Biochemist: The target is an AsnC family transcriptional regulator from Lentibacter, possibly a single domain of it: MSDCVFVQLRCKPGTTYKVAEALLLKELHSELYSTSGEWDLLLKVYVPKGEDVGKFVNERLLDVVGIERSLTTLTFKAF

The starting nanobody, numbered sequentially, is: DVQLQASGGGSVQAGGSLRLSCVASQNISINTTMGWYRQVPGSQRERVALIHSDYIDYAGSVEGRFTISRDNAKNSIYLQMNNLKPEDSAVYYCRARSSSVYWGQGTQVTVSS

Predicted starting complex, target first:
Amino acid sequence: MSDCVFVQLRCKPGTTYKVAEALLLKELHSELYSTSGEWDLLLKVYVPKGEDVGKFVNERLLDVVGIERSLTTLTFKAF
Amino acid sequence: DVQLQASGGGSVQAGGSLRLSCVASQNISINTTMGWYRQVPGSQRERVALIHSDYIDYAGSVEGRFTISRDNAKNSIYLQMNNLKPEDSAVYYCRARSSSVYWGQGTQVTVSS
């Protein structure tokens, strides 16, 4: 069973579309949204069972130009 | 759990066109990555086209000739293949990525010189 986590990204000004396009090829997210407020993008991510969450996410963000910050939020129970 | 049904393959002369369809068994969010892959016997499946909301990516070998589209009302994606070449001959598979990766059955495309 895959673990569901959420990743929020803050992008350098003017780069959000380029970041979103680059993420398409990384096989990271199942869903991707642009958001208002402090963060620019919200990713819904299913991490394959047995994978290290931090490694799985970070490996796929490493070479994406335009990301200033990321925040990974673990989840415990879906209601 | 998504079931994908691909169709529209066939035989065509070089320079011709075909349109592939892939229908999902249930509503798929527009914000789900779907796409087309193809495989020649003895090789790995290769990406042909991906679509996620407004974002589209094509393999370089098909860019300008193939067009992927999505019709949410019909739970379908399509691949319009124009100016087909013999090297486009392959089994074409549709794919959806959500909580897991789901593959459709392949549809054969054969392009003769």

Structural biologist: Every structure and outcome here comes from computation, not from measurement.

Biochemist: Round 1 makes Thr32Leu in CDR1, with Arg97Leu and Ser99Ile in CDR3. What happens?

Structural biologist: Predicted affinity is essentially unchanged. Neither version has a reliable placement on the target, so there are no contacts to interpret. The starting design remains the parent sequence.

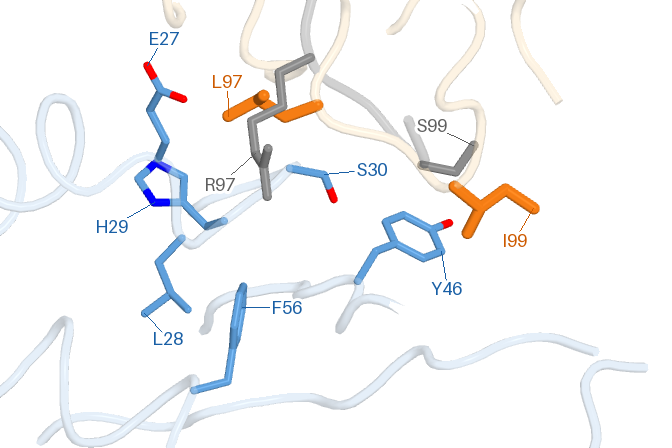
Arg97Leu and Ser99Ile near target Glu27, Ser30 and Tyr46, with old side chains gray, new ones orange and target residues blue. Dashes in these pictures mark polar contacts in a single prediction; the discussion ignores those that don't recur across predictions.

Biochemist: What about His52Asn, in CDR2, for round 2?

Structural biologist: It is computed to be neutral and isn't kept. Trading the ring for a smaller amide leaves the binding arrangement just as uncertain.

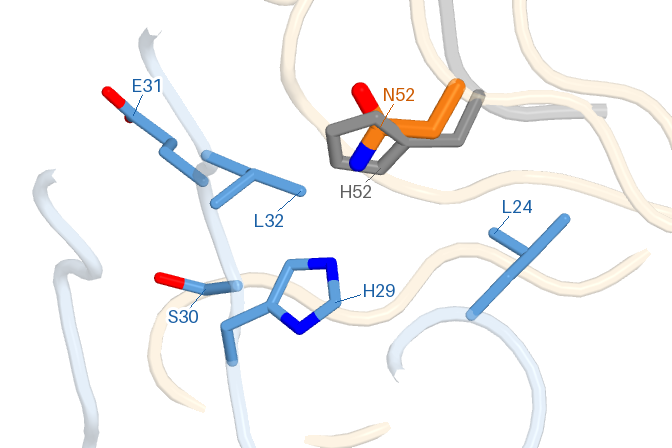
His52Asn with target Leu24, His29 and Leu32.

Biochemist: Round 3 pairs Asn31Ser in CDR1 with Tyr55Thr in CDR2.

Structural biologist: That gives a predicted loss, so the parent sequence stays. Both side chains shrink, but without a dependable complex, contacts can't explain the result.

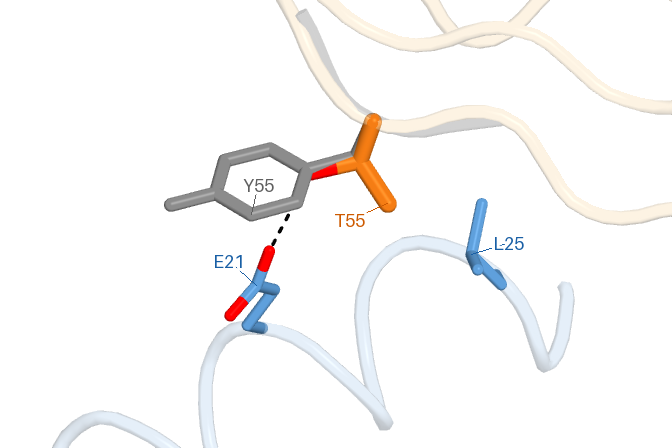
Tyr55Thr near target Glu21 and Leu25, with the old binder laid onto the new pose.

Biochemist: How does round 4 fare, with Leu50Val in CDR2 and Arg95Val and Ser99Leu in CDR3?

Structural biologist: The set is expected to reduce affinity and is dropped. It removes a positive charge and a hydroxyl, but the placement is still too uncertain to say what matters.

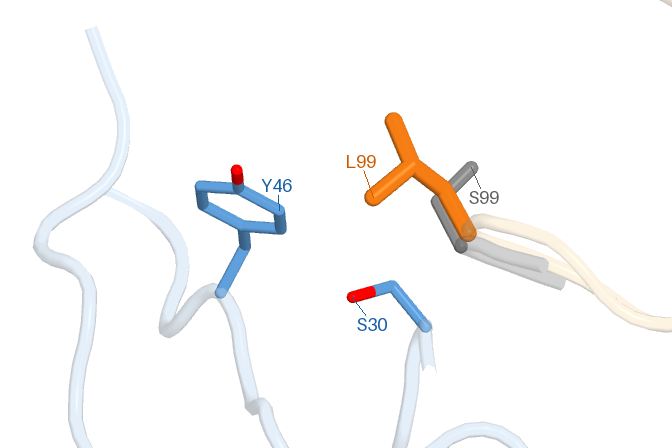
Ser99Leu near target Ser30 and Tyr46, with the old binder superimposed on the new pose.

Biochemist: Round 5 brings Thr32Arg and Thr33Val in CDR1, plus Ser98Gly in CDR3.

Structural biologist: A large predicted gain makes this the new parent sequence. A defined interface now appears. Binder Val33 rests against the target's helical Leu24, and its backbone hydrogen-bonds to the backbone of target Ser30, in a strand. Binder Arg32 grazes target Ser30 and Glu31, while Gly98 brushes target Ser30 and Tyr46.

Valine has threonine's shape with a methyl replacing the hydroxyl, which plausibly suits a leucine neighbor. Still, the substitutions arrive together, so none can claim the credit.

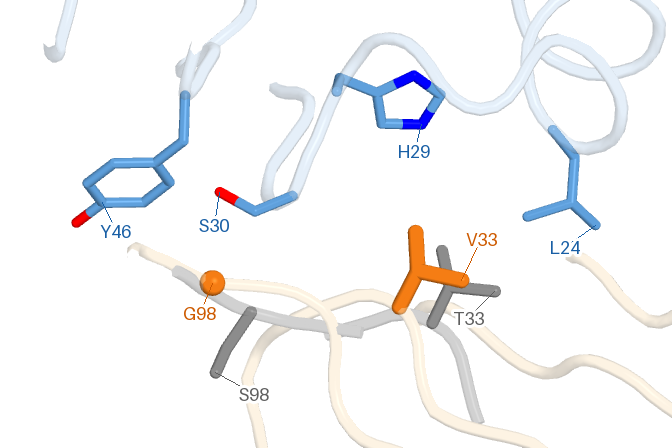
Thr33Val and Ser98Gly with target Leu24, Ser30 and Tyr46.

Biochemist: And Arg95Ser alone, in round 6?

Structural biologist: It is computed to be strongly unfavorable and is discarded. Binder Arg95 forms a salt bridge with Glu27 in a target loop. Serine has neither the charge nor the reach for that, and the complex becomes uncertain, suggesting that this pairing helps anchor CDR3.

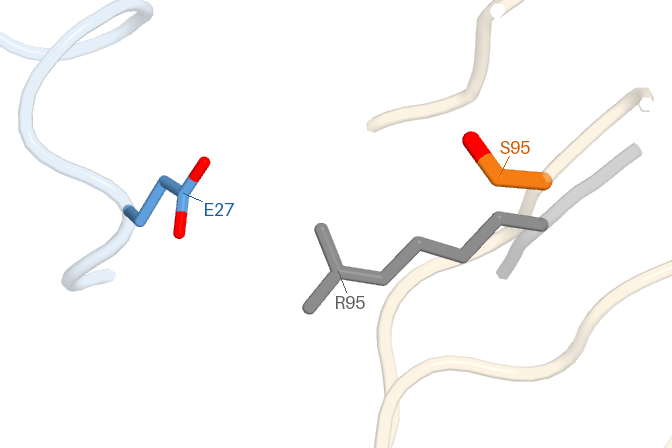
Arg95Ser beside target Glu27.

Biochemist: Round 7 tries Arg97Tyr, also in CDR3.

Structural biologist: The result is a predicted loss, and the arginine stays. Binder Arg97 also makes a salt bridge to target Glu27, lies against that residue and Ser30, and hydrogen-bonds to the backbone of target Leu24 and His29. Tyrosine preserves the packing but loses those polar interactions.

Elsewhere, binder Asn31 gains contacts with target Leu32 and Tyr33, and binder Val33 packs against target Ser30, while framework Arg47 leaves target Leu25. Bulk apparently cannot replace arginine's charge and hydrogen-bond donors.

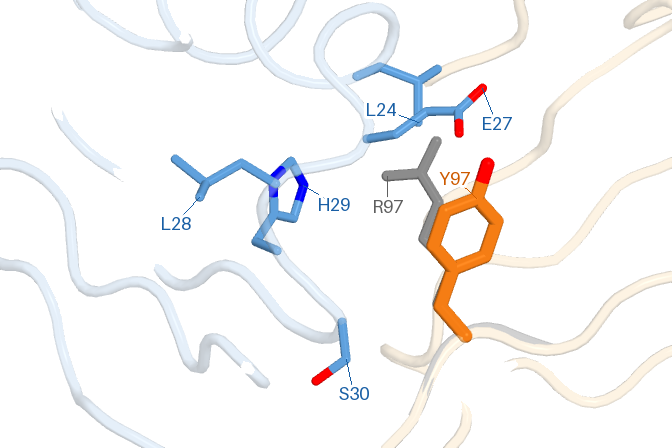
Arg97Tyr with target Leu24, Glu27, His29 and Ser30.

Biochemist: What do Arg97Ser and Gly98Trp do in round 8?

Structural biologist: They are expected to reduce affinity sharply, and no reliable placement survives. Serine cannot reproduce the arginine's network, and tryptophan may crowd the spot where glycine skims target Ser30 and Tyr46. Either could be responsible, and neither is kept.

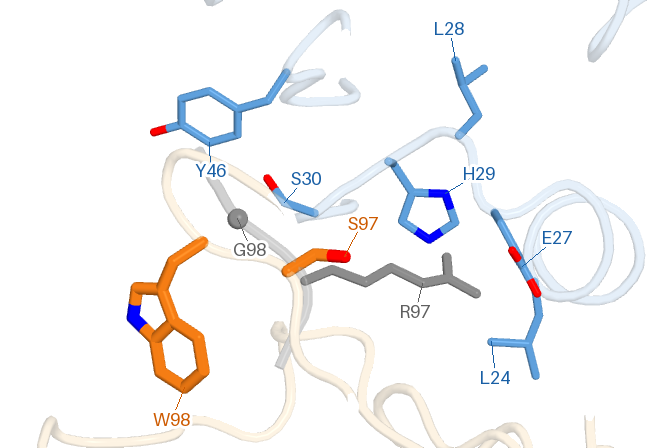
Arg97Ser and Gly98Trp with target Glu27, Ser30 and Tyr46.

Biochemist: Round 9 combines Arg97Thr, Gly98Ser and Ser99Tyr.

Structural biologist: The predicted loss is large, so the parent sequence stands. In it, binder Ser99 touches target Tyr46 and uses its backbone to hydrogen-bond with target Ser2. The variant has no trustworthy pose. Removing Arg97 probably contributes, though its enlarged neighbors may too.

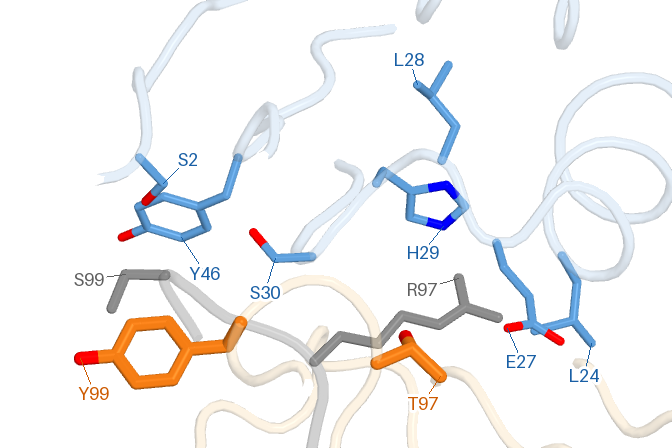
Arg97Thr and Ser99Tyr with target Ser2, Glu27 and Tyr46.

Biochemist: Round 10 applies His52Asn to the current parent sequence.

Structural biologist: Here it is computed to be favorable and is carried forward. The histidine packs against target Leu32 and hydrogen-bonds to its backbone. Asparagine instead hydrogen-bonds to the target's loop residue His29, which binder Val33 now touches as well.

The compact amide may fit better beside that loop. This same substitution makes no predicted difference in round 2, perhaps because it helps only once the rest of the nanobody is seated.

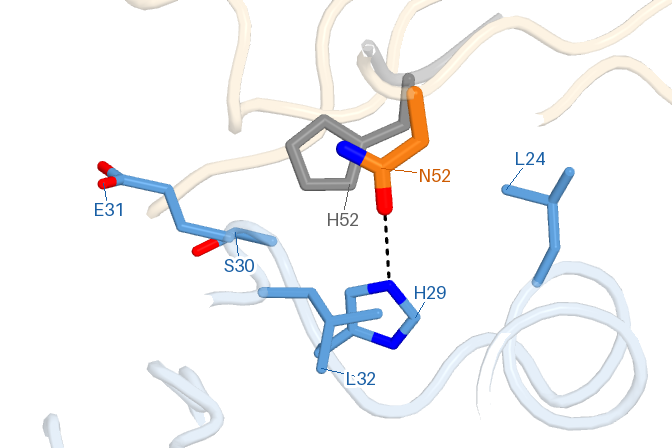
His52Asn with target His29 and Leu32.

Biochemist: Round 11 changes each CDR: Asn31Arg, Ile56Asp and Ser99Val.

Structural biologist: Together they are computed to be very unfavorable and are set aside. Binder Asn31 pairs backbone to backbone with target Leu32 and lies against target Tyr33. Arginine packs on target Glu31 and Tyr33 but gives up the backbone bond. Asp56, like the isoleucine, only grazes target Leu24, and Val99 holds no stable contact.

Binder Arg32 and Tyr55 gain hydrogen bonds to target Tyr46 and Tyr17, respectively, but Asn52 loses its bond to target His29. The lost interactions seem to matter more than the new ones.

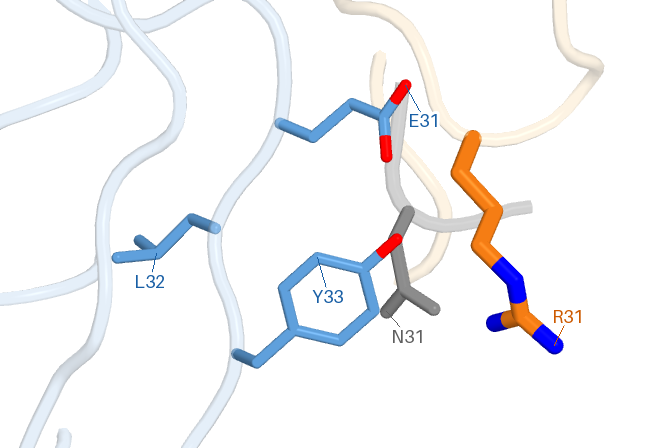
Asn31Arg with target Glu31, Leu32 and Tyr33.

Biochemist: What comes of Ser29Arg in CDR1, Ile56Phe and Ser99Leu in round 12?

Structural biologist: A steep predicted loss leaves the parent sequence in place. Binder Ser29 and Ile56 make only glancing contact, with target Tyr33 and Leu24 respectively, and Ser99 sits against target Tyr46. All become bulkier, and the pose turns uncertain. Crowding is possible, but the contacts don't identify a cause.

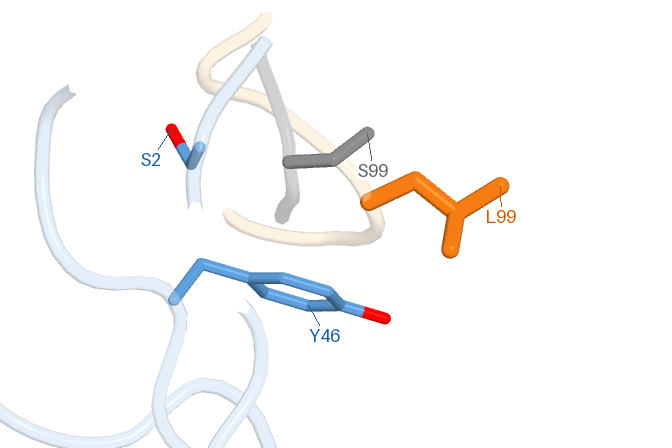
Ser99Leu near target Ser2 and Tyr46.

Biochemist: Round 13 is Arg32Asp, Leu50Phe and Tyr55Leu.

Structural biologist: This combination is expected to reduce affinity greatly and isn't adopted. Binder Arg32 lies against target Glu31, so aspartate puts like charges close together, probably causing repulsion. Along the target helix, Phe50 extends the leucine's Leu24 contact to Leu25, while Leu55 retains Ala20 but loses the tyrosine's contact with Glu21.

Binder Asn31 picks up target Glu31, but Arg97 loses its hydrogen bonds to the target backbone and its packing on Ser30. The damage may therefore extend beyond the substituted sites.

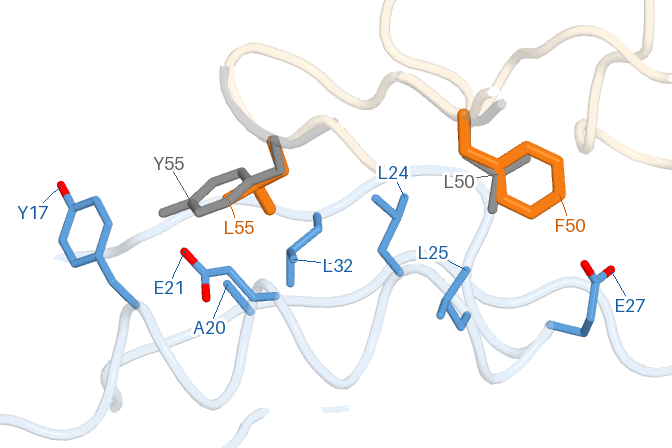
Tyr55Leu and Leu50Phe with target Ala20, Glu21, Leu24 and Leu25.

Biochemist: Round 14 stays within CDR1: Ser29Thr, Asn31Lys and Val33Ala.

Structural biologist: The outcome is a major predicted loss, and none is retained. The complex is no longer well defined. Alanine would offer less surface to target Leu24 and His29 than valine does, and lysine might disturb the backbone pairing with target Leu32, as arginine may in round 11. Their effects can't be separated from the threonine's.

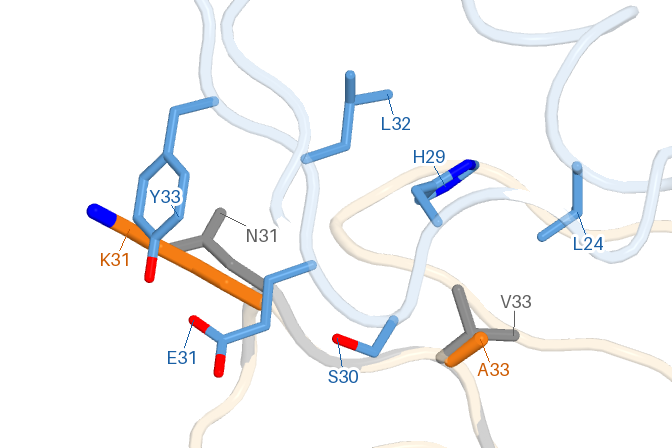
Asn31Lys and Val33Ala with target Leu24, His29, Leu32 and Tyr33, the variant laid onto the earlier design's pose.

Biochemist: How about Asn52Asp, Tyr55Phe and Gly98Arg in round 15?

Structural biologist: They are computed to be highly unfavorable, so the parent sequence is unchanged. Local contacts say little about why. Asp52 still hydrogen-bonds to target His29, Phe55 adds target Tyr17 to Ala20 and Glu21, and Arg98 only skims target Ser30 and Tyr46, as glycine does.

However, binder Val33 loses its backbone bond to target Ser30. Binder Arg97 also leaves Ser30 and trades its bond to the target's Leu24 backbone for one to Glu27. That rearrangement may be the cost.

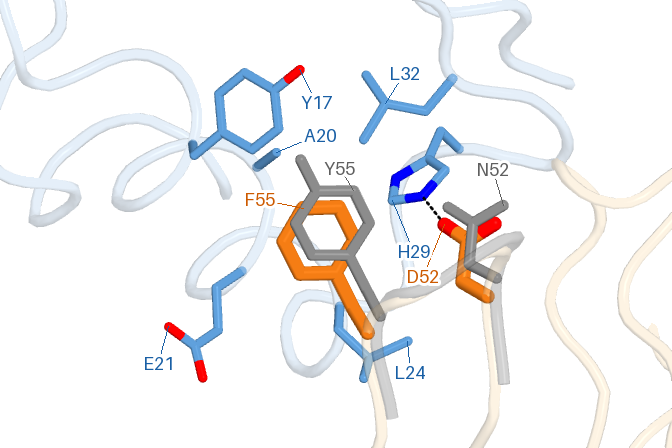
Tyr55Phe and Asn52Asp with target Tyr17, Ala20, Glu21 and His29.

Biochemist: Round 16 makes Asn31Gly and Tyr55Val.

Structural biologist: The pair is expected to enhance affinity and enters the parent sequence. Gly31 gives up the packing on target Tyr33 but keeps the bond to target Leu32, which needs only backbone atoms. Val55 covers target Ala20 and Glu21, like the tyrosine, and adds Tyr17. Binder Val33 loses contact with target His29.

A compact branched side chain may sit well on this helix. Yet Phe55 reaches the same residues in round 15, so that coverage guarantees nothing, and either substitution could supply the benefit.

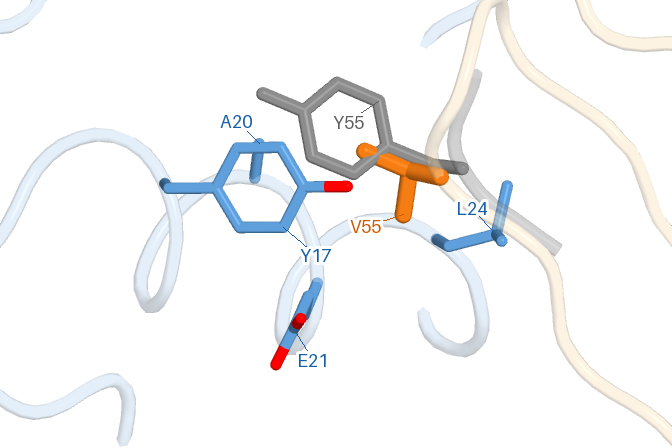
Tyr55Val with target Tyr17, Ala20 and Glu21.

Biochemist: And round 17, with Val55Trp and Arg97Val?

Structural biologist: That produces a large predicted loss, with no convincing placement, and is not kept. Valine at 97 can supply neither the salt bridge to target Glu27 nor arginine's hydrogen bonds. Tryptophan may also fit the helix poorly, but it isn't tested alone.

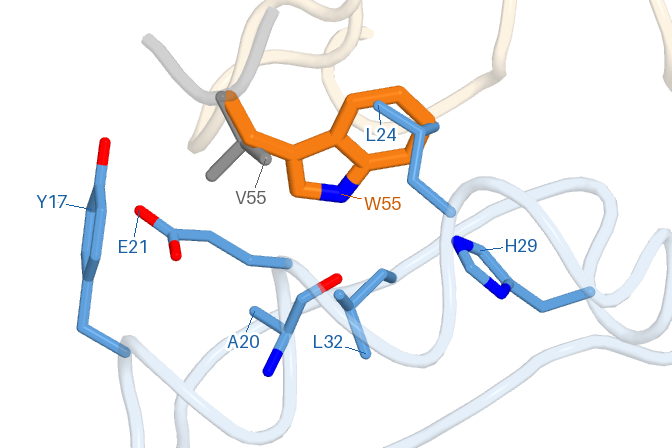
Val55Trp with target Tyr17, Ala20 and Glu21, the variant superimposed on the earlier design's pose.

Biochemist: Which design comes out best overall?

Structural biologist: The round 16 design does, with a confidently modelled interface and a large predicted gain over the start. It carries Asn31Gly, Thr32Arg, Thr33Val, His52Asn, Tyr55Val and Ser98Gly: DVQLQASGGGSVQAGGSLRLSCVASQNISIGRVMGWYRQVPGSQRERVALINSDVIDYAGSVEGRFTISRDNAKNSIYLQMNNLKPEDSAVYYCRARGSSVYWGQGTQVTVSS

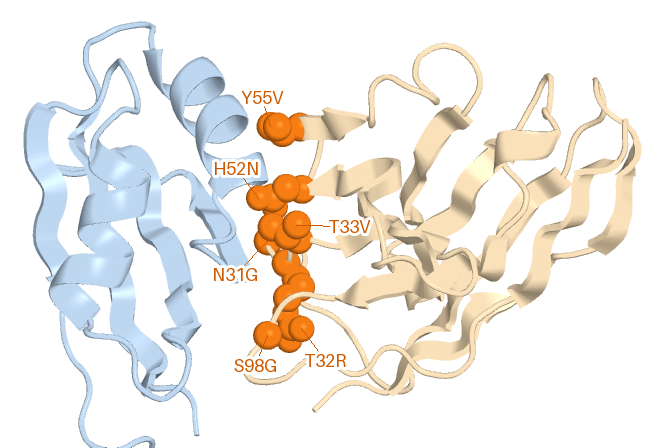
The final complex, with the target pale blue, the binder pale orange and side chains that differ from the start as orange spheres.

Biochemist: So what does this target want from a binder?

Structural biologist: The predictions most clearly favor arginines at binder positions 95 and 97, pairing with target Glu27, with Arg97 also bonding to the nearby backbone. Framework Tyr37 hydrogen-bonds to the same glutamate. They also favor asparagine over histidine at 52, facing target His29.

On the target helix, the best design uses moderate aliphatic side chains: Val33 and Leu50 against Leu24, and Val55 across Tyr17, Ala20 and Glu21. Binder Asp54 meets target Tyr17, while Arg47 and Asp57 flank target Leu25. Along the target strand, binder Gly31 and Val33 pair with the Leu32 and Ser30 backbones, and binder Ser29 and Arg32 meet Glu31.

The predictions argue against replacing either CDR3 arginine. More tentatively, since the evidence comes from combined substitutions, they disfavor an acid at binder position 32, long basic side chains at 31, and added bulk at 98 and 99, where glycine and serine lie beside target Tyr46.